Biochemist: The target is a LytR/AlgR family response regulator transcription factor from Chryseobacterium, and the sequence may be just one of its domains. The binder is a nanobody, numbered sequentially along its chain.

Target sequence: MKSSGQRHRIDFNEILYVESIKDYVNIRTENEEFIVLDTLKSMEIQLSERFVRIHKFFIVNLDKIKSIGAKKVNFPGYEIPIGESYRAGLLDRLK

Starting binder sequence: QVQLQESGGGLVQPGGSLRLSCAASGTGSFILALGWYRQAPGKERELVASIAEGGIELYAESVEGRFTISRDNVKNTLYLQMNSLKPEDTAMYYCRDLVTNSWGQGTQVTVSS

Co-folded model of the target and the binder:
Amino acid sequence: MKSSGQRHRIDFNEILYVESIKDYVNIRTENEEFIVLDTLKSMEIQLSERFVRIHKFFIVNLDKIKSIGAKKVNFPGYEIPIGESYRAGLLDRLK
Amino acid sequence: QVQLQESGGGLVQPGGSLRLSCAASGTGSFILALGWYRQAPGKERELVASIAEGGIELYAESVEGRFTISRDNVKNTLYLQMNSLKPEDTAMYYCRDLVTNSWGQGTQVTVSS
């Protein structure tokens, strides 16, 4: 699939999380969001190792996590659920 | 399987510029997602910039505003324009096909007075 030629320059260190919404991903930073025709699998490939998939629909930036609960990860102003099958992988990455 | 070869590294003074190139050959998977990584002595290899077919360019904070990733799909070549170079940019720079997880052999960039 080819884009319309539009380019998005994103500092991946500012990304809090990436969310899958139908055929799009929402890339959330503190101040803005980028809604792009892409997949979560493709984003996993493109992002640095500091990003981890924690749910069927979410990738989070380990460096931006405020706190981690039993079933969710907290960012300032946002809570992201942890999928049960993703929990062990998340905990391994936090060491 | 894609084969990658980097070039354009060298010795440059602080504030200088270099343009790295990565020529790709082999299968057609080159067009999907590509990245530049670097590894400084004693450090782990880190992502510097990546580009995907969807037009998203991702950059590390350490190179924000100074580096620009681009590609030429006709020549199957990935570029990294590096401006305002600093000593901390000194590293071996690697091209990577993010889909096939193929790496080039690297090109050395040294920023020193």

Every structure and every verdict here is a prediction model's opinion of the interface, not a laboratory measurement. First replacement: V99E, in the binder's CDR3. Tell me plainly whether it helps or harms binding.

Structural biologist: Neither, really; the predicted binding is about the same, so the starting design stays the incumbent. V99 only grazes the target's I45, and E99 does the same. With so little contact at stake, it is unsurprising that even a new negative charge changes little.

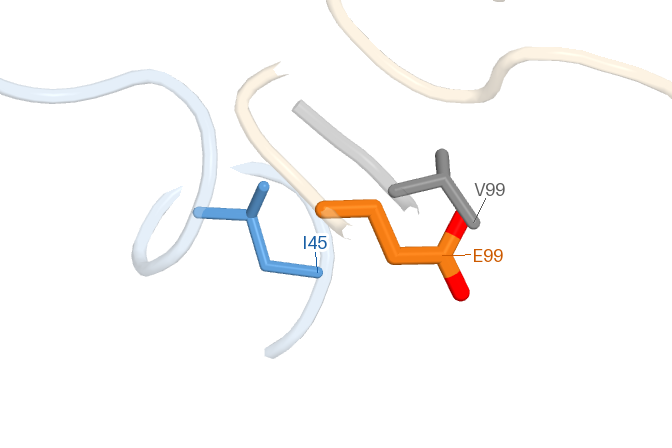
V99E beside the target's I45, with the old side chain in gray, the new one in orange and the target in blue. Throughout, dashed lines are the polar contacts of just the one model drawn; only those that persist from model to model count as bonds in the text.

Biochemist: Next is S50A, in CDR2. What happens to binding in that variant?

Structural biologist: It likely goes down, and by a lot, so the incumbent stays. The S50 side chain hydrogen-bonds to both the side chain and the backbone of the target's Q46. Alanine has no hydroxyl and cannot replace those bonds, which probably explains the loss. The model no longer settles on a clear way for the variant to dock.

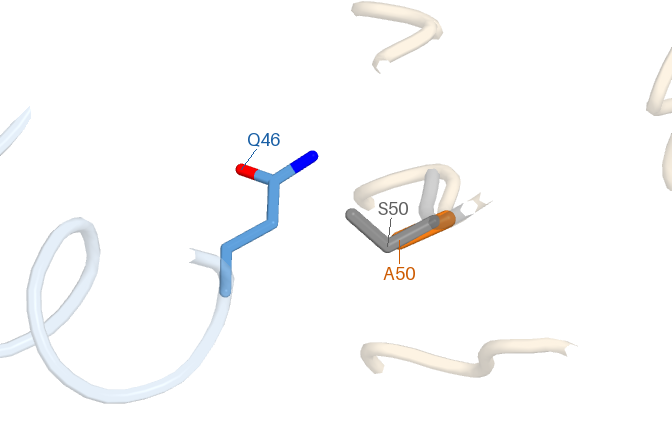
S50A, laid onto the earlier design's pose, with the target's Q46.

Biochemist: Now four CDR2 replacements together: S50P+I51A+E57K+Y59W. Does this variant still hold onto the target as well as before?

Structural biologist: No, it is predicted to hold on far less well, and the incumbent stays. Before the change, E57 forms salt bridges with the target's R7 and R9, while Y59 lies against R9 and hydrogen-bonds to it. K57 would put a positive charge near those arginines, a plausible contributor to the loss. Still, the four changes came together and the docking is unclear, so the blame can't be divided.

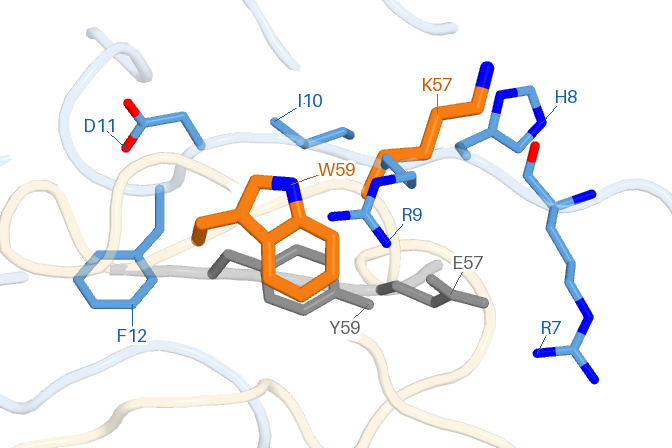
E57K and Y59W, laid onto the earlier design's pose, with the target's R7, H8, R9, I10, D11 and F12.

Biochemist: A52N, also in CDR2. Compare it with the incumbent: which binds the target more tightly?

Structural biologist: The A52N variant, by prediction, and it becomes the incumbent. A52 makes only slight contact with the target's Q46. N52 hydrogen-bonds to Q46 and to the target's D38, and also rests against Q46. The likely gain is a polar side chain where alanine could offer no hydrogen bond.

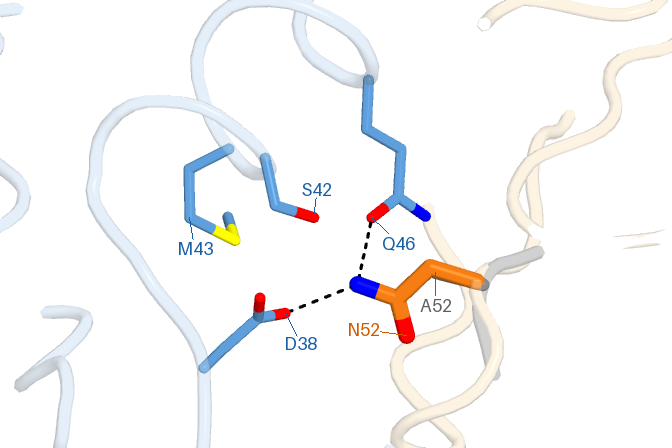
A52N with the target's D38, S42, M43 and Q46.

Biochemist: Building on N52, take S50I+G55F+Y59F in CDR2 plus L98I in CDR3. Tell me plainly whether they help or harm binding.

Structural biologist: They harm it, and the predicted drop is large; the N52 design remains the incumbent. There, S50 hydrogen-bonds to Q46 through both its side chain and its backbone, G55 pairs backbone to backbone with the target's H8, Y59 engages R9, and L98 touches Q46. Isoleucine cannot make serine's side-chain hydrogen bonds, which may be part of the problem. No clear docking emerges, and the four effects can't be separated.

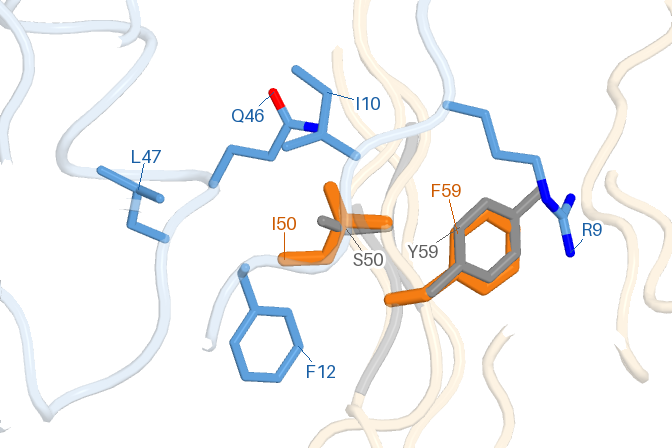
Y59F and S50I, laid onto the earlier design's pose, with the target's R9, I10, F12, Q46 and L47.

Biochemist: A single replacement in CDR2, then: L58M. What happens to binding?

Structural biologist: It likely goes down, again by a wide margin, so the incumbent is unchanged. L58 nestles among the target's I10, F12, Q46 and L47. Methionine is also hydrophobic and similar in size, so these contacts don't really explain such a heavy penalty. The model simply loses a clear docking arrangement.

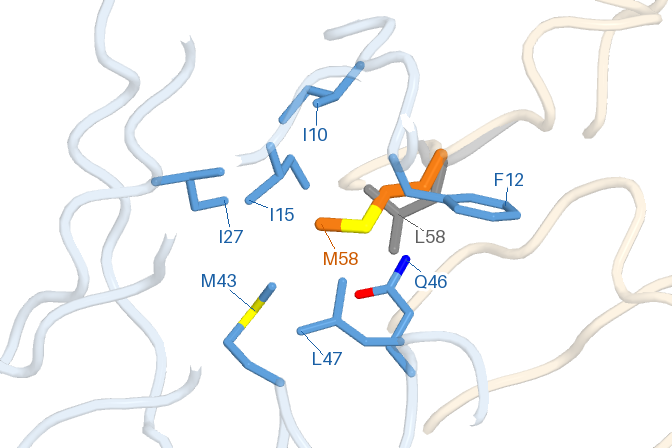
L58M with the target's I10, F12, I15, I27, M43, Q46 and L47.

Biochemist: Back to position 50, with S50T. Threonine keeps a hydroxyl. Does the variant still hold on as well as before?

Structural biologist: No, it is predicted to hold on less well, though the fall is not among the largest. The incumbent stays. T50 keeps a side-chain hydrogen bond to Q46's side chain, but the bond to Q46's backbone and the one from residue 50's own backbone both disappear. L98 also loses its contact with Q46. Threonine's extra methyl may disturb a close fit.

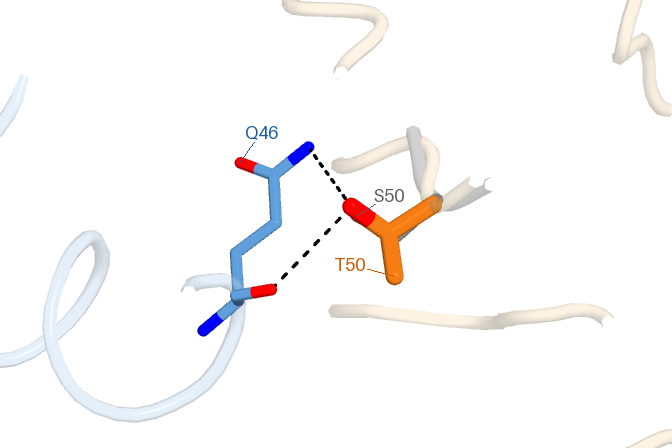
S50T with the target's Q46.

Biochemist: Another group: E53S+G54N in CDR2 and L98F+T100K in CDR3. Which binds more tightly, this variant or the incumbent?

Structural biologist: The incumbent, by a large predicted margin, so it stays. In it, E53 and T100 have no steady contact with the target, G54 just brushes Q6 and V36, and L98 rests on Q46. Phenylalanine is bulkier than leucine and might not fit there, but with four changes and no clear docking, that is only one possibility.

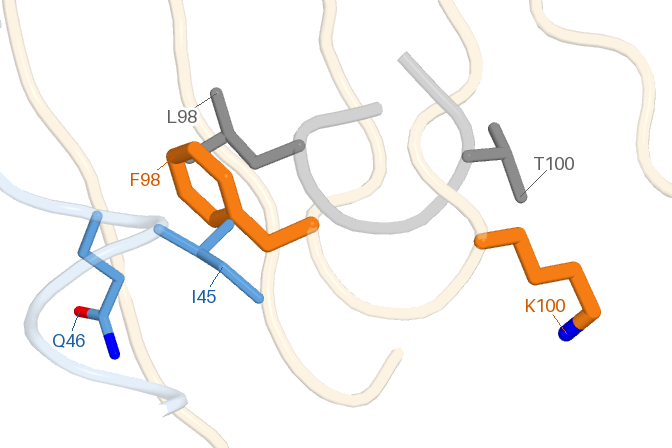
L98F and T100K with the target's I45 and Q46.

Biochemist: S50R puts a long, positively charged side chain at position 50. Does it help or harm binding?

Structural biologist: It harms it, according to the prediction, though less drastically than S50A did. The incumbent stays. The binder adopts a different pose, in which R50 forms salt bridges with the target's E19 and E33 and the S50 bonds to Q46 are gone. The new charge pairing apparently doesn't make up for the original arrangement.

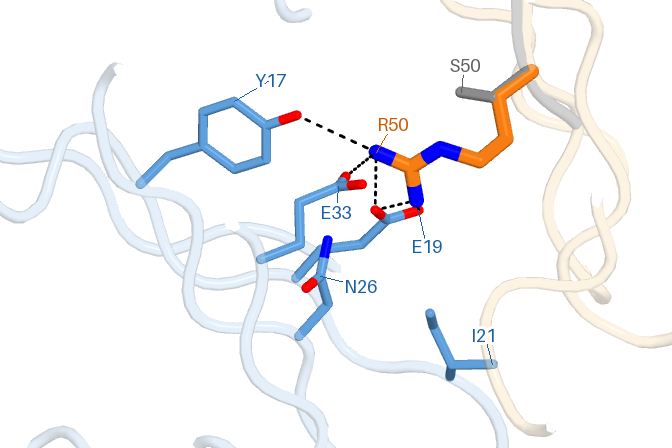
S50R, with the old binder laid onto the new pose, and the target's Y17, E19, I21, N26 and E33.

Biochemist: Four more in CDR2: S50D+I51V+G55N+I56L. What happens to binding?

Structural biologist: It likely goes down, and steeply; the incumbent holds. The group touches S50's bonds to Q46, G55's backbone pairing with H8, and I56, which sits against the target's I27, V36, D38 and M43. Swapping S50 alone has cost binding each time, so S50D is a reasonable suspect. The group can't prove it, and no clear docking remains to inspect.

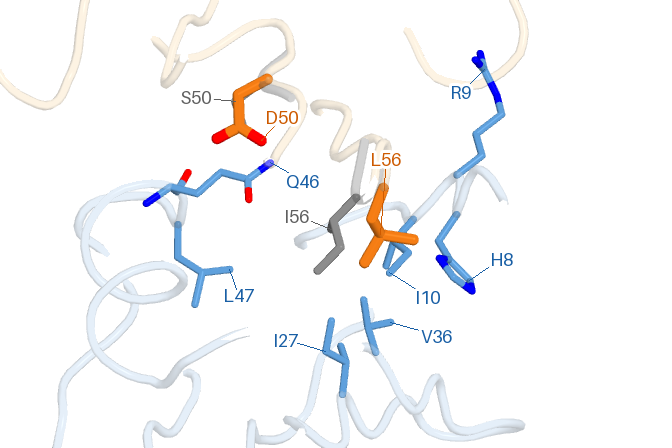
I56L and S50D, laid onto the earlier design's pose, with the target's H8, R9, I10, I27, V36, Q46 and L47.

Biochemist: L98K, alone in CDR3. Does the variant still hold on as well as before?

Structural biologist: No, the prediction is much weaker binding, and the incumbent stays. L98 makes hydrophobic contact with Q46. Lysine brings a charge in its place, and in this background nothing evidently compensates. The model gives no clear docking, so what K98 would touch is unknown.

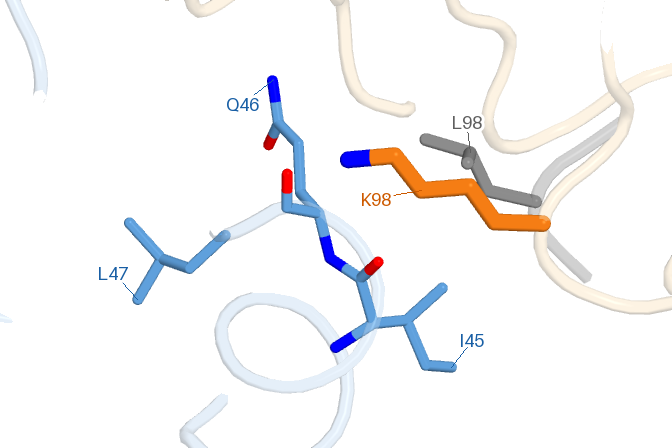
L98K, laid onto the earlier design's pose, with the target's I45, Q46 and L47.

Biochemist: Same position, but aromatic: L98W. Which binds more tightly, the variant or the incumbent?

Structural biologist: The incumbent, by a wide predicted margin, and it stays. Tryptophan is hydrophobic like leucine but far bulkier, so it may be too large for the space beside Q46. Here too, the docking becomes unclear.

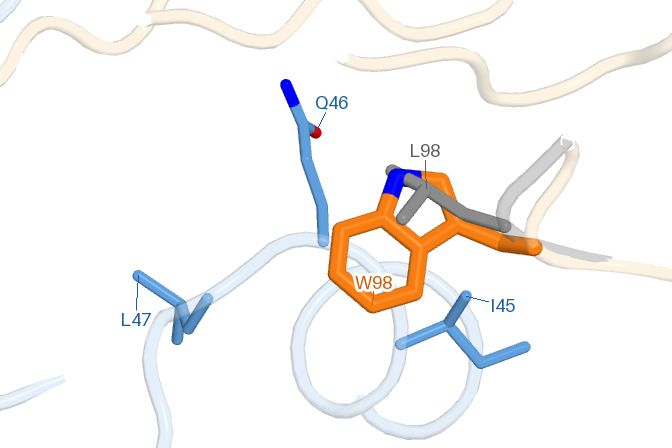
L98W, laid onto the earlier design's pose, with the target's I45, Q46 and L47.

Biochemist: Position 52 again, now N52D. Does a near-identical shape with a negative charge help or harm?

Structural biologist: It harms binding badly, by prediction, so N52 stays in the incumbent. N52 hydrogen-bonds to the target's D38 and Q46. Aspartate would set a second negative charge near D38, and repulsion is the likely trouble. No clear docking survives.

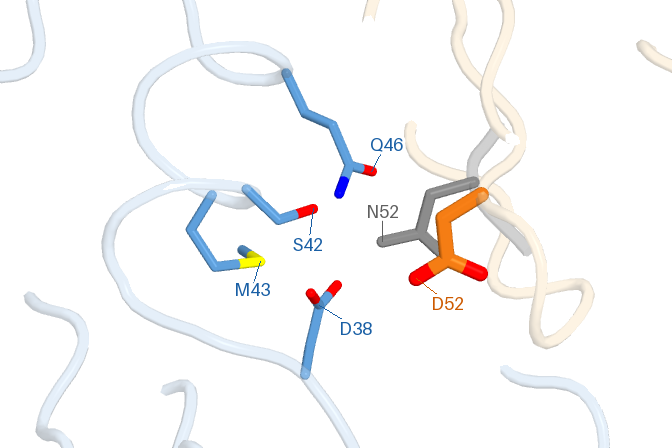
N52D with the target's D38, S42, M43 and Q46.

Biochemist: I56V trims one carbon from a CDR2 side chain. What happens to binding?

Structural biologist: It likely goes down, and far, so the incumbent stays. I56 sits against I27, V36, D38 and M43, while its backbone hydrogen-bonds to Q46. Valine is smaller and may fill that space less well, though the size of the drop is striking for so small a change, and the docking is no longer clear.

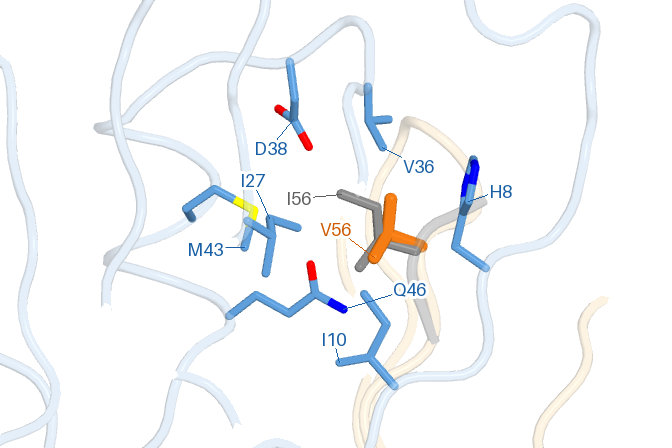
I56V, laid onto the earlier design's pose, with the target's H8, I10, I27, V36, D38, M43 and Q46.

Biochemist: G54N appeared earlier in a group. On its own, does it still hold onto the target as well as before?

Structural biologist: Yes, and much better, by prediction; it becomes the incumbent. G54 only brushes Q6 and V36, whereas N54 hydrogen-bonds to D38 and lies against it. I56 also gains contact with Q46. Glycine has no side chain to offer such a bond, which probably accounts for the gain. The earlier group's failure must therefore lie in its other changes or in the combination.

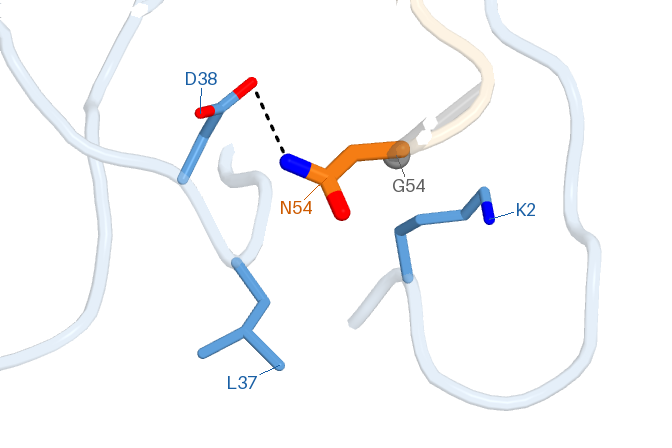
G54N with the target's K2, L37 and D38.

Biochemist: On top of N54, take I31S+A33I in CDR1 and L98K+V99E in CDR3. Which binds more tightly, this variant or the incumbent?

Structural biologist: The four-change variant, by prediction, and it becomes the incumbent. I33 now lies against S42, I45 and Q46, where A33 merely grazed I45. K98 hydrogen-bonds to the backbone of I45, Q46 and L47, and E99 rests on I45. S31, like I31, has no steady contact. N54 gains a bond to L37's backbone, while I56 loses its contact with D38. A larger hydrophobic side chain at 33 may help, but the credit belongs to the group. L98K failed alone in an earlier background, so K98 seems to depend on its surroundings.

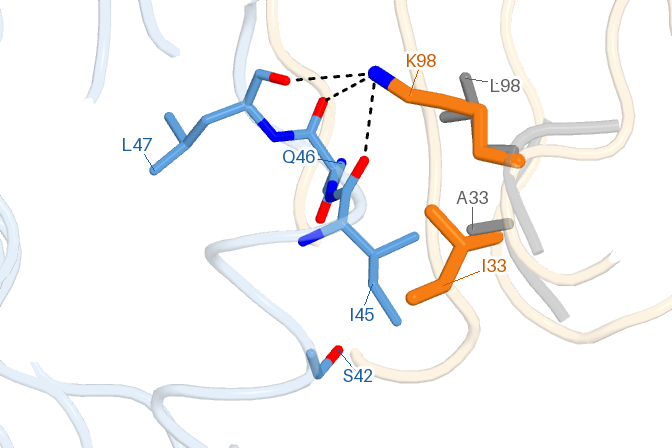
L98K and A33I with the target's S42, I45, Q46 and L47.

Biochemist: S29P, in CDR1. Does it help or harm?

Structural biologist: Neither, really; predicted binding looks equivalent, so the incumbent stays without it. Neither S29 nor P29 has steady contact with the target, which fits the small effect. E99 loses its contact with I45, apparently at little cost.

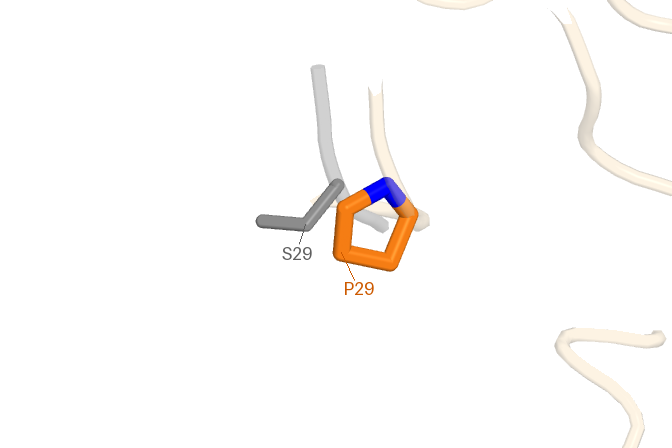
S29P, with no target residue close enough to be drawn.

Biochemist: So which design finishes best?

Structural biologist: The one carrying I31S, A33I, A52N, G54N, L98K and V99E, predicted to bind far better than the start.

Final binder sequence: QVQLQESGGGLVQPGGSLRLSCAASGTGSFSLILGWYRQAPGKERELVASINENGIELYAESVEGRFTISRDNVKNTLYLQMNSLKPEDTAMYYCRDKETNSWGQGTQVTVSS

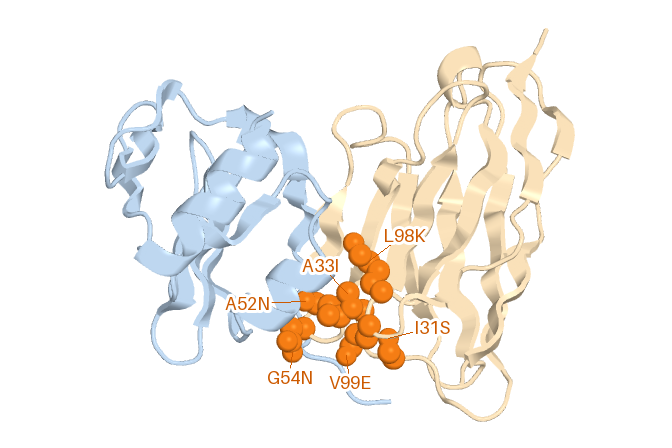
The whole final complex, with the target in pale blue, the binder in pale orange and the side chains that differ from the start as orange spheres.

Biochemist: What, then, does this target want from a binder?

Structural biologist: The predictions favor a CDR2 that fits closely around the target's Q46 and D38. Keep serine at 50: alanine, threonine and arginine each lose ground alone, so neither a hydroxyl by itself nor a new salt bridge is enough. Use asparagine at 52 and 54, neutral side chains that can hydrogen-bond near D38, and avoid aspartate at 52.

Keep isoleucine at 56 and leucine at 58, since even valine and methionine, respectively, are heavily penalized. E57 and Y59 suit the target's arginines, R7 and R9, and G55 pairs with H8's backbone. Those three were changed only in groups, so the case for keeping them is less certain.

In CDR3, avoid tryptophan at 98, and treat lysine there as conditional: it fails alone but belongs to a successful group. Isoleucine at 33 comes from that same group, so its own value is unproven. Positions 29 and 99 look tolerant of the single changes tried.